Client: This site on aspartate kinase from a Planctomycetia bacterium poses a mixed chemical problem: a helix and neighbouring strand expose greasy side chains among glutamates, amides and backbone groups. How does a minibinder cover the first while satisfying the rest?

The target sequence, possibly a single domain, is: MEKPLITGVTYDTNQVKISIFELEDKPGIAASLFRKFAENDINIDLIVQNVSEKNQASISVTIKNEDLSVVKRVLDELDQKHVEIDTDISKISIVGAGMQTHPGVAARMFELLAEKQINIEMISTSPIRISCVIRKTNAREAVKVLHQGFDID

The starting binder is: SPGNYLSKQSILLILAFLANQALAYPGPLSPEDQEELIRMDRLLAGRTSDPELKRIYRKYARKLEENPKDFKKVIREQIRELREFRAQ

This is the structural model for those sequences.
């Protein structure tokens, strides 16, 4: 069907971005981190791992606000020194069918956000959802532009 | 029109995501999906203040438009050139 695959737009402002920089690019480092988070019942919503041109890895994750104090304790226990905590984010998602297999849908989402000068900091998908992490102050405009642009009723 | 720029990180993230999604798609991309990806390259070229990024996005918008049967091959070339840009 050529008509829109998108059935909804959601947002979630109960999100904190945690970025851990200057990780050693070793197979066990990320697994150790996430095992500790799981041991403390911390739910990670989005995960993005980047490797810079300097062979340093970074990981960004999002968590719920209520988990921040536990995450800080875990990171301190693991002696992670290059951590950025950002509470001024929102997760904006479009929901529909075939989200992972239709690059034109993702392109349209990003076009609509770009037209409003909204920077995207993280992107995640599932079969039914494309999610973008953006500045919290842009959340309402993002919802509006996506709702209009995908003609959601 | 607002001539504001997106951050370099946002622009590179958008392309990396779309390119990987397109390469993972089984089979040929539809003409509609191809058109959207071409328009995205042109849009991102207009949203960066970095002249080398602008050149790269304009180059590949043209190459993608000119090569619909080799679309994924051109996407891989674009990823390589952007990776080289980031390495500098």
């Amino acid at each position: 069907m050529e008509k829109p695959l998108i059935t909804g737009v959601t947002y979630d402002t109960n999100q904190v971005k945690i970025s851990i920089f200057e990780l050693e690019d070793k197979p066990g480092i990320a697994a150790s981190l996430f095992r500790k988070f799981a041991e403390n019942d911390i739910n990670i919503d989005l995960i993005v791992q980047n490797v810079s041109e300097k062979n340093q890895a970074s990981i960004s994750v999002t968590i719920k606000n209520e988990d921040l104090s536990v995450v800080k304790r875990v990171l301190d226990e693991l002696d992670q020194k290059h951590v950025e905590i950002d509470t001024d984010i929102s997760k904006i998602s479009i929901v529909g069918a075939g989200m992972q297999t239709h690059p034109g849908v993702a392109a349209r989402m990003f076009e609509l956000l770009a037209e409003k000068q909204i920077n995207i900091e993280m992107i995640s998908t599932s079969p039914i959802r494309i999610s973008c992490v953006i500045r919290k102050t842009n959340a309402r405009e993002a919802v509006k532009v996506l709702h209009q642009g995908f003609d959601i009723d | 029109s607002p001539g504001n720029y997106l951050s370099k990180q946002s622009i590179l993230l958008i392309l990396a995501f779309l390119a990987n999604q397109a390469l993972a798609y089984p089979g040929p991309l539809s003409p509609e999906d191809q058109e959207e990806l071409i328009r995205m390259d042109r849009l991102l070229a207009g949203r960066t203040s970095d002249p080398e990024l602008k050149r790269i996005y304009r180059k590949y918008a043209r190459k993608l438009e000119e090569n619909p049967k080799d679309f994924k091959k051109v996407i891989r070339e674009q990823i390589r050139e952007l990776r080289e840009f980031r390495a500098q």

Consultant: Every structure and outcome here is a computational prediction, and none comes from an assay. The binder meets the site mainly through its first two helices. Each step is compared with the current lead, initially the starting design.

Client: Binder E36, in the second helix, rests on target G104, near target E111. Would you expect E36->T to loosen the hold?

Consultant: No, it is predicted to tighten it, and this becomes the current lead. Threonine only grazes target G104 and A107, and binder D33 loses its hydrogen bond to the G104 backbone. The gain probably comes from removing a negative charge beside E111.

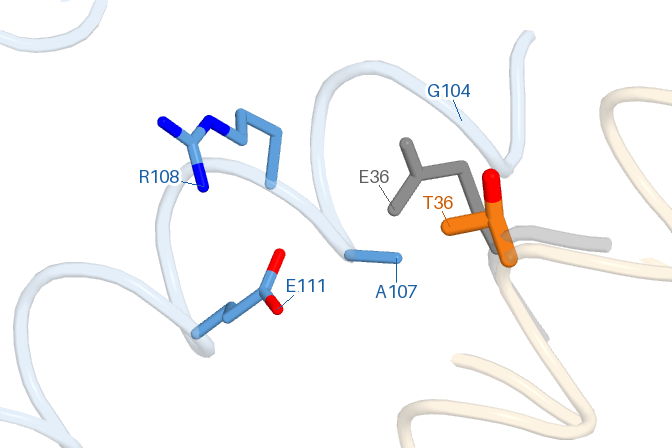
E36->T is shown near target G104, A107, R108 and E111, with the old side chain gray, the new one orange and target residues blue. Each close-up shows one of several predicted models, with close polar atoms joined by dashes; the text follows the consensus of the predictions, so the two can differ.

Client: Binder L29, in a loop, brushes target P103. Does L29->M make the binder stickier?

Consultant: No, about equally sticky in the prediction, so the leucine stays. Methionine finds no lasting contact, suggesting that this position contributes little.

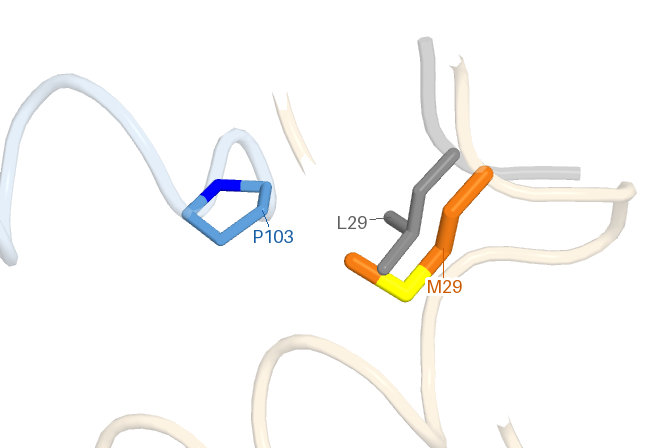
L29->M is shown beside target P103.

Client: Binder I14 lies against target F110 and I120, and binder D33 against target P103. With I14->V and D33->R, is binding less or more avid?

Consultant: Far less avid, by prediction, and no reliable binding arrangement emerges. Valine may underfill the hydrophobic patch, or arginine may fit poorly by P103; the pairing hides which.

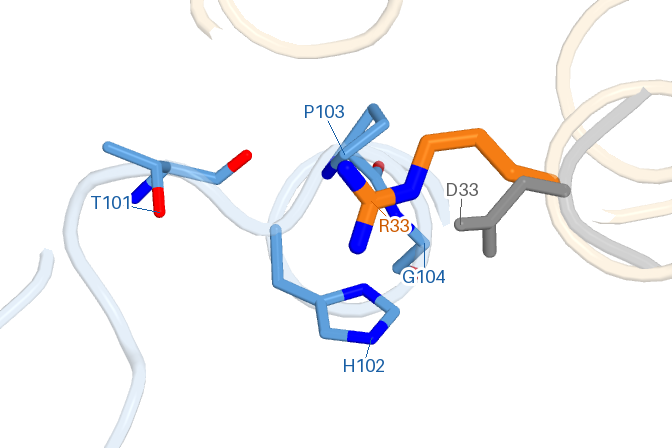
D33->R is overlaid on the earlier design's pose, near target T101, H102, P103 and G104.

Client: Binder Y5 skims target Q117, while binder L43 sits on target E111. Would Y5->M with L43->Y bind better or worse?

Consultant: Much worse, computationally, and the lead stands. The model cannot place this variant with confidence, so contacts offer no explanation.

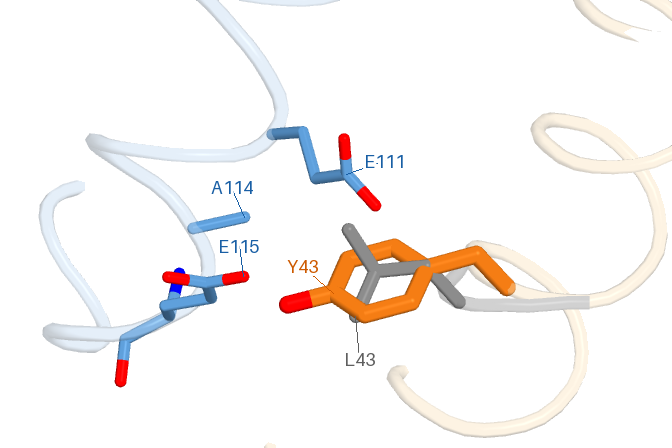
L43->Y is shown with target E111, A114 and E115.

Client: Binder S10 touches target N119 and hydrogen-bonds to the I120 backbone; binder L18 covers target A106, A107 and F110. S10->A plus L18->H: good idea or bad?

Consultant: Predicted binding drops sharply, with no trustworthy pose. Alanine lacks the hydrogen-bonding hydroxyl, and histidine brings polar atoms to a greasy surface. Either could be responsible.

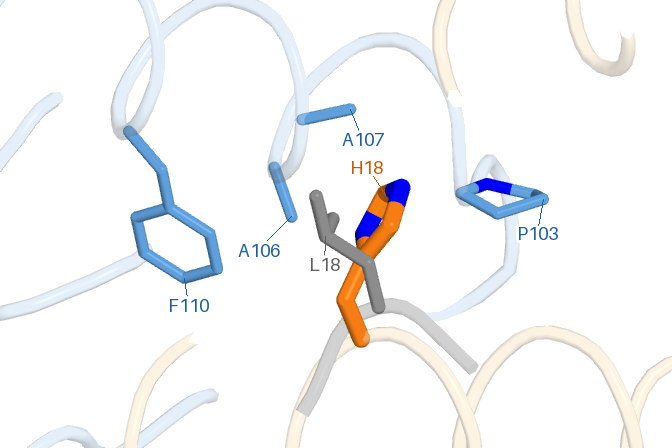
L18->H is shown with target P103, A106, A107 and F110.

Client: Binder S10 has that same backbone bond, and binder A22 just reaches target P103. Would S10->M with A22->M loosen the hold?

Consultant: Yes, the modelled hold loosens greatly, and the placement becomes uncertain. The hydroxyl is gone again, and long side chains may crowd spaces that held small ones.

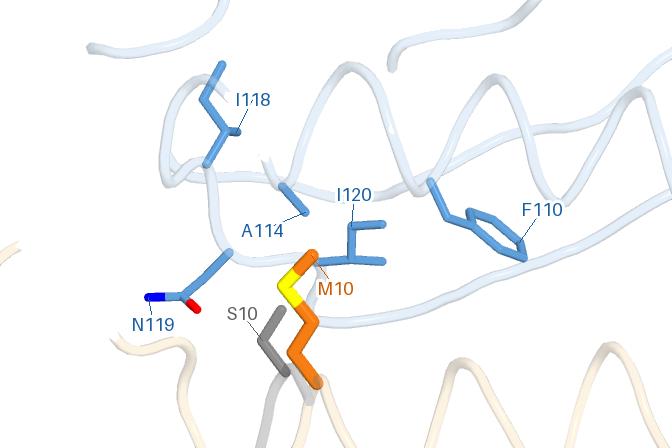
S10->M is shown among target F110, A114, I118, N119 and I120.

Client: Binder F17 spans target A106, F110, I123 and T125, next to binder L18 on A106, A107 and F110. Do F17->L and L18->W make it stickier?

Consultant: No, it is predicted to be far less sticky, without a dependable pose. Both replacements are hydrophobic, so shape may be the trouble: leucine covers less than phenylalanine, and tryptophan needs much more room than leucine.

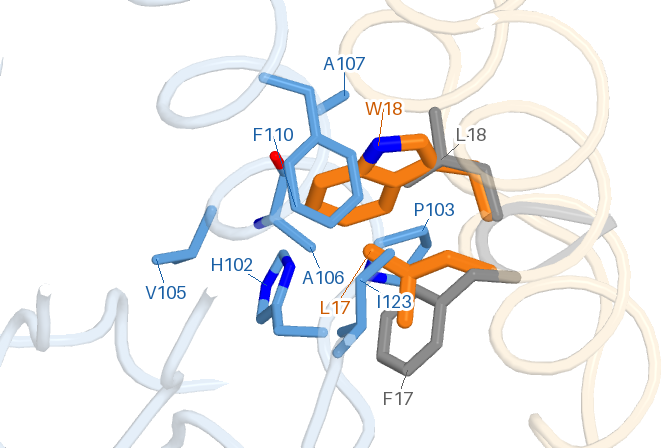
L18->W and F17->L are overlaid on the earlier design's pose, near target P103, A106, A107, F110 and I123.

Client: Take I14->N alone, at the binder isoleucine facing target F110 and I120. Does it bind less or more avidly?

Consultant: Far less avidly in the model, which finds no convincing complex. This time a single mutation is responsible. An amide would probably give up its water without finding hydrogen-bond partners between those nonpolar side chains.

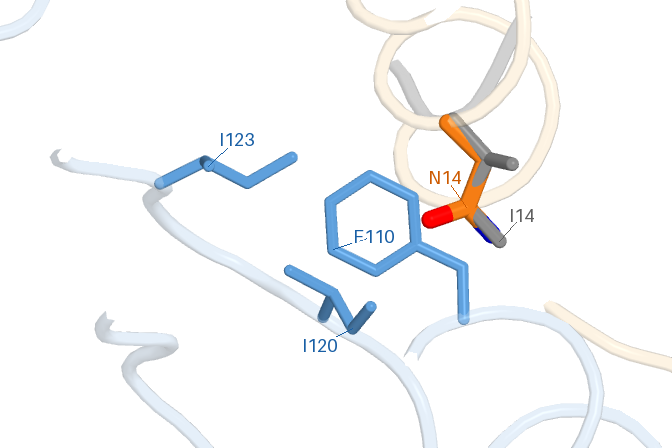
I14->N is shown with target F110, I120 and I123.

Client: Binder I14 sits on that patch, and binder M40 lies across target A107, F110 and E111. Would I14->D with M40->F bind better or worse?

Consultant: Far worse is the prediction, again with no credible pose. Burying a charge where asparagine already fares badly could suffice, so we learn little about phenylalanine at 40.

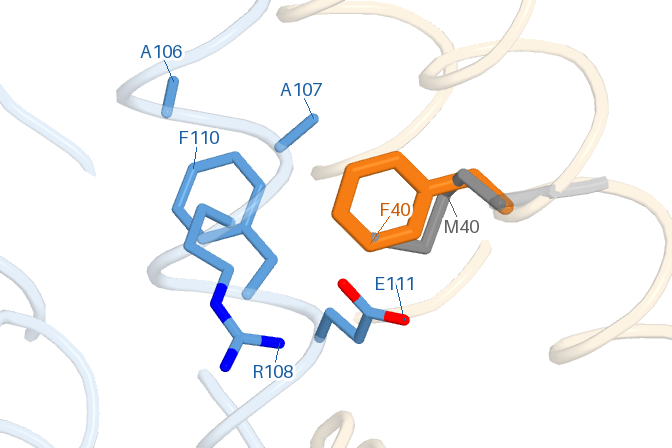
M40->F is overlaid on the earlier design's pose, near target A106, A107, R108, F110 and E111.

Client: Binder Y5 has only its glancing contact with target Q117. Is Y5->Q a good or bad idea?

Consultant: Neither, really. Predicted binding holds steady, and the lead keeps tyrosine. Glutamine skims Q117 too, while binder L43 picks up target A114. The ring seems dispensable, which hints that L43->Y drove the earlier loss, although methionine at 5 is never tried alone.

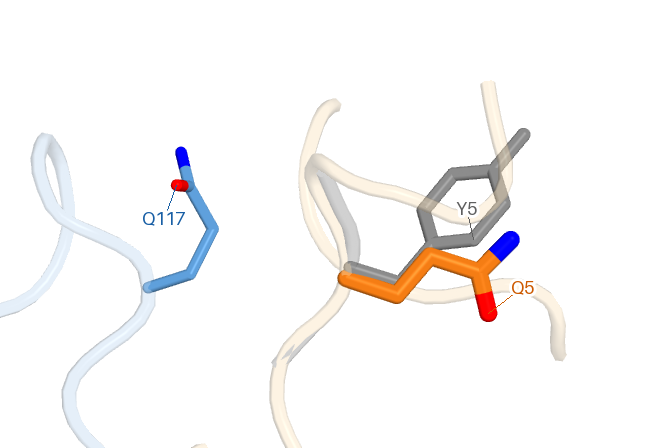
Y5->Q is shown beside target Q117.

Client: Binder S10 meets target N119 and the I120 backbone, and binder Q21 leans on target P103. Would S10->T with Q21->E loosen the hold?

Consultant: No, the computed hold tightens, and both mutations join T36 in the current lead. Threonine keeps the backbone bond, adds a hydrogen bond to N119 and nestles against I120, while glutamate still leans on P103. Keeping a hydroxyl while adding a methyl plausibly helps, though neither mutation is isolated.

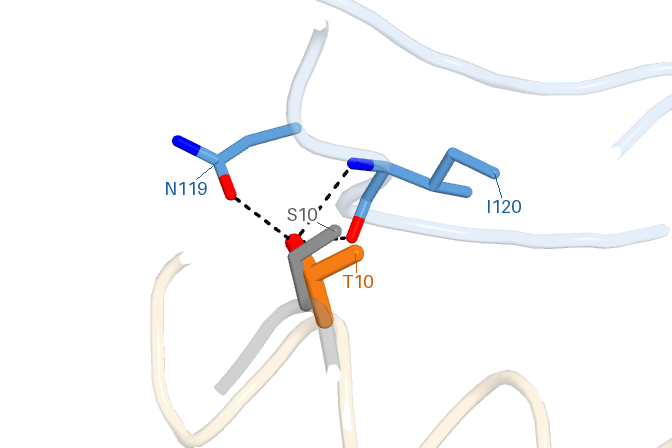
S10->T is shown with target N119 and I120.

Client: Binder Q9 lightly touches target E121, and binder R39 forms a salt bridge with target E111. Do Q9->H and R39->K make it stickier?

Consultant: No, much less sticky in the prediction. Histidine gains packing on E121 and a hydrogen bond to its backbone, but lysine hardly reaches E111. The lost bridge may outweigh those gains, and positive charge alone does not appear to preserve it.

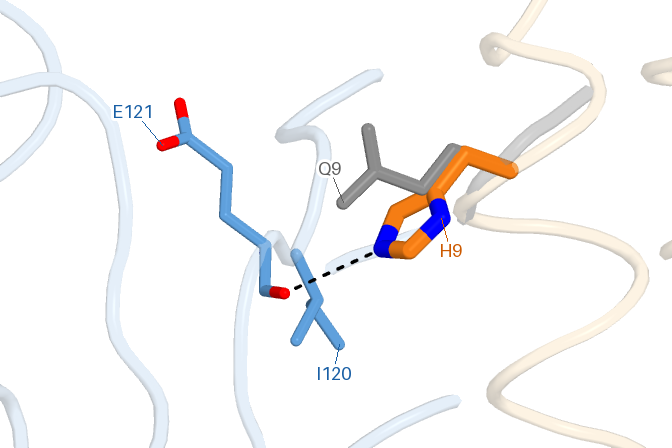
Q9->H is shown with target I120 and E121.

Client: Binder S7 hydrogen-bonds to target N119, and binder L18 covers target A106, A107 and F110. Is S7->D with L18->V less or more avid?

Consultant: Less avid, as modelled. Aspartate keeps the N119 bonds, whereas valine loses A106. Binder R39 also comes near the like-charged target R108. Despite some added packing elsewhere, the shorter valine is a plausible cause.

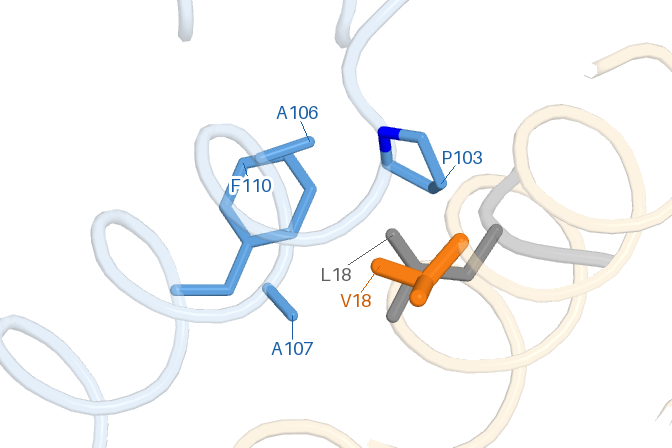
L18->V is shown with target P103, A106, A107 and F110.

Client: Binder L13 lies along the target from I120 to I123, and binder R47 hydrogen-bonds to the target A114 backbone. Would L13->A with R47->Y bind better or worse?

Consultant: It is expected to bind far worse. Alanine retains only a faint contact with I123, and tyrosine rests on A114 without the hydrogen bond. Uncovering the strand probably costs a lot, but both losses may count.

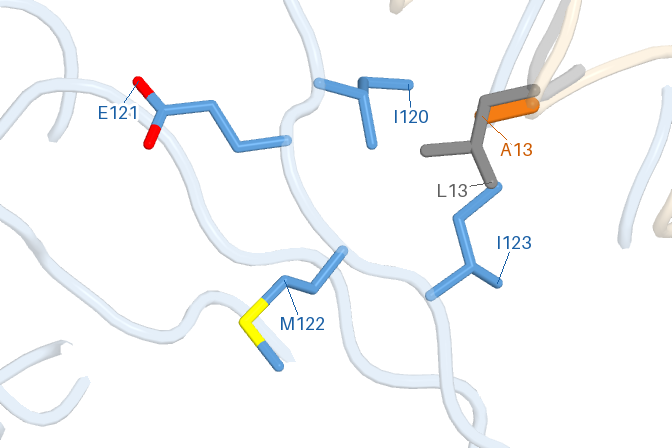
L13->A is shown with target I120, E121, M122 and I123.

Client: Binder F17 contacts target A106, F110, I123 and T125, and binder E32 grazes target K3. F17->M plus E32->K: good idea or bad?

Consultant: Predicted binding drops. Methionine keeps the others but loses A106, and lysine has no stable partner. A flexible chain may fill this space less well than a ring, though the charge reversal could contribute.

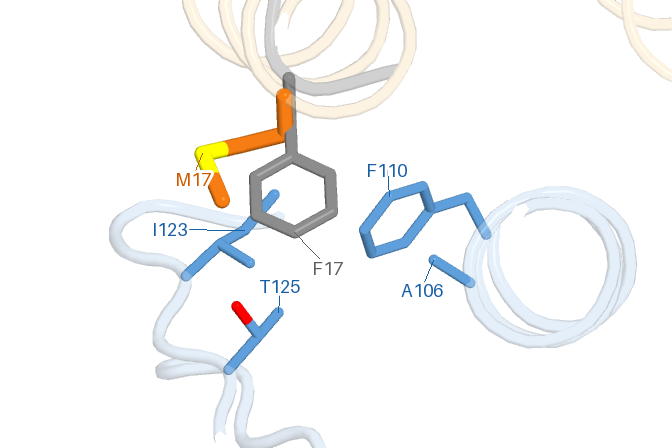
F17->M is shown with target A106, F110, I123 and T125.

Client: Binder E21 rests on target P103, and binder R39 pairs with target E111. Would E21->D with R39->L loosen the hold?

Consultant: Yes, considerably, in the prediction. Neither new residue keeps a steady contact, the binder shifts, and its M40 slips off E111. Aspartate may be too short, and leucine cannot form a salt bridge. Both variants lacking R39 fare badly, though each carries another mutation.

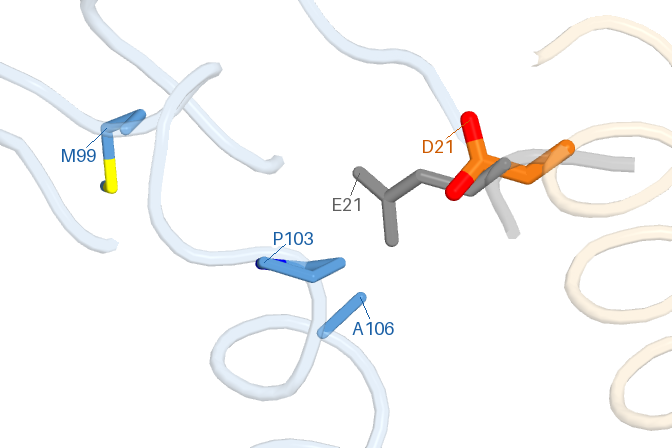
E21->D is shown with target M99, P103 and A106.

Client: Binder E21 still sits on target P103, and binder L43 on target E111. Do E21->Q and L43->F make it stickier?

Consultant: Yes, predicted stickier, and this becomes the current lead. The restored glutamine hydrogen-bonds to the target M99 backbone, and phenylalanine covers both E111 and A114. Binder N4 gains a hydrogen bond to target Q117, and binder L18 and Y25 reach target P103 and H102, respectively, while binder L6 leaves target N119. Either mutation may help. Since phenylalanine fits, the earlier tyrosine's difficulty might be its hydroxyl rather than its size.

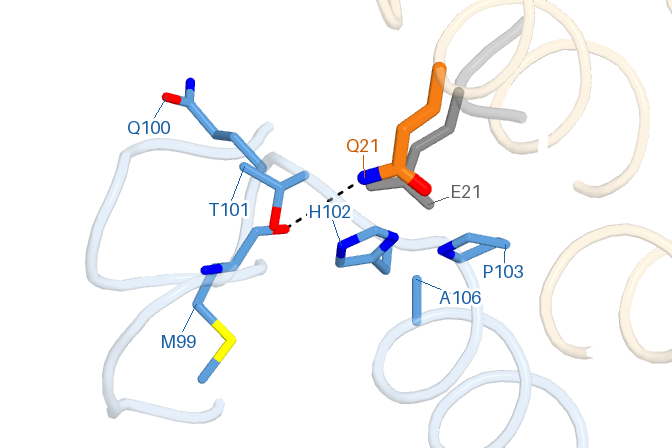
E21->Q is shown with target M99, Q100, T101, H102, P103 and A106.

Client: Which design is best overall?

Consultant: That one, carrying S10->T, E36->T and L43->F, with position 21 back at glutamine. It is predicted to bind far better than the start, with a confidently modelled interface.

Its sequence is: SPGNYLSKQTILLILAFLANQALAYPGPLSPEDQETLIRMDRFLAGRTSDPELKRIYRKYARKLEENPKDFKKVIREQIRELREFRAQ

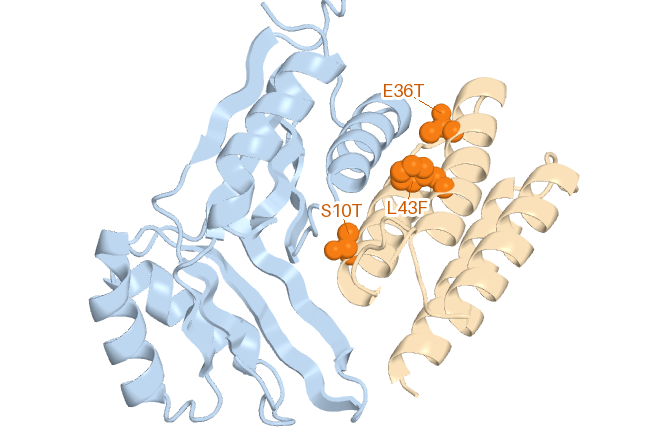
The final complex shows the target in pale blue and the binder in pale orange, with side chains that differ from the start as orange spheres.

Client: So what does this target want from a binder?

Consultant: The predictions favor a closely fitted hydrophobic core around target F110, I120 and I123: leucine at binder 13, isoleucine at 14, phenylalanine at 17 and leucine at 18. Methionine at 40 and phenylalanine at 43 extend that cover along the target helix.

Around the core, they favor a small hydroxyl side chain at binder 10, preferably threonine, for target N119 and the I120 backbone, glutamine at 21 for the target M99 backbone, arginine at 39 for target E111, and neutral threonine at 36. Binder positions 5 and 29 look more forgiving.

They disfavor an acid at 36, polar residues at 14, smaller or much bulkier core residues, and losing the hydroxyl at 10 or the arginine at 39. The first two warnings rest on single mutations; the others come from paired changes and are less certain.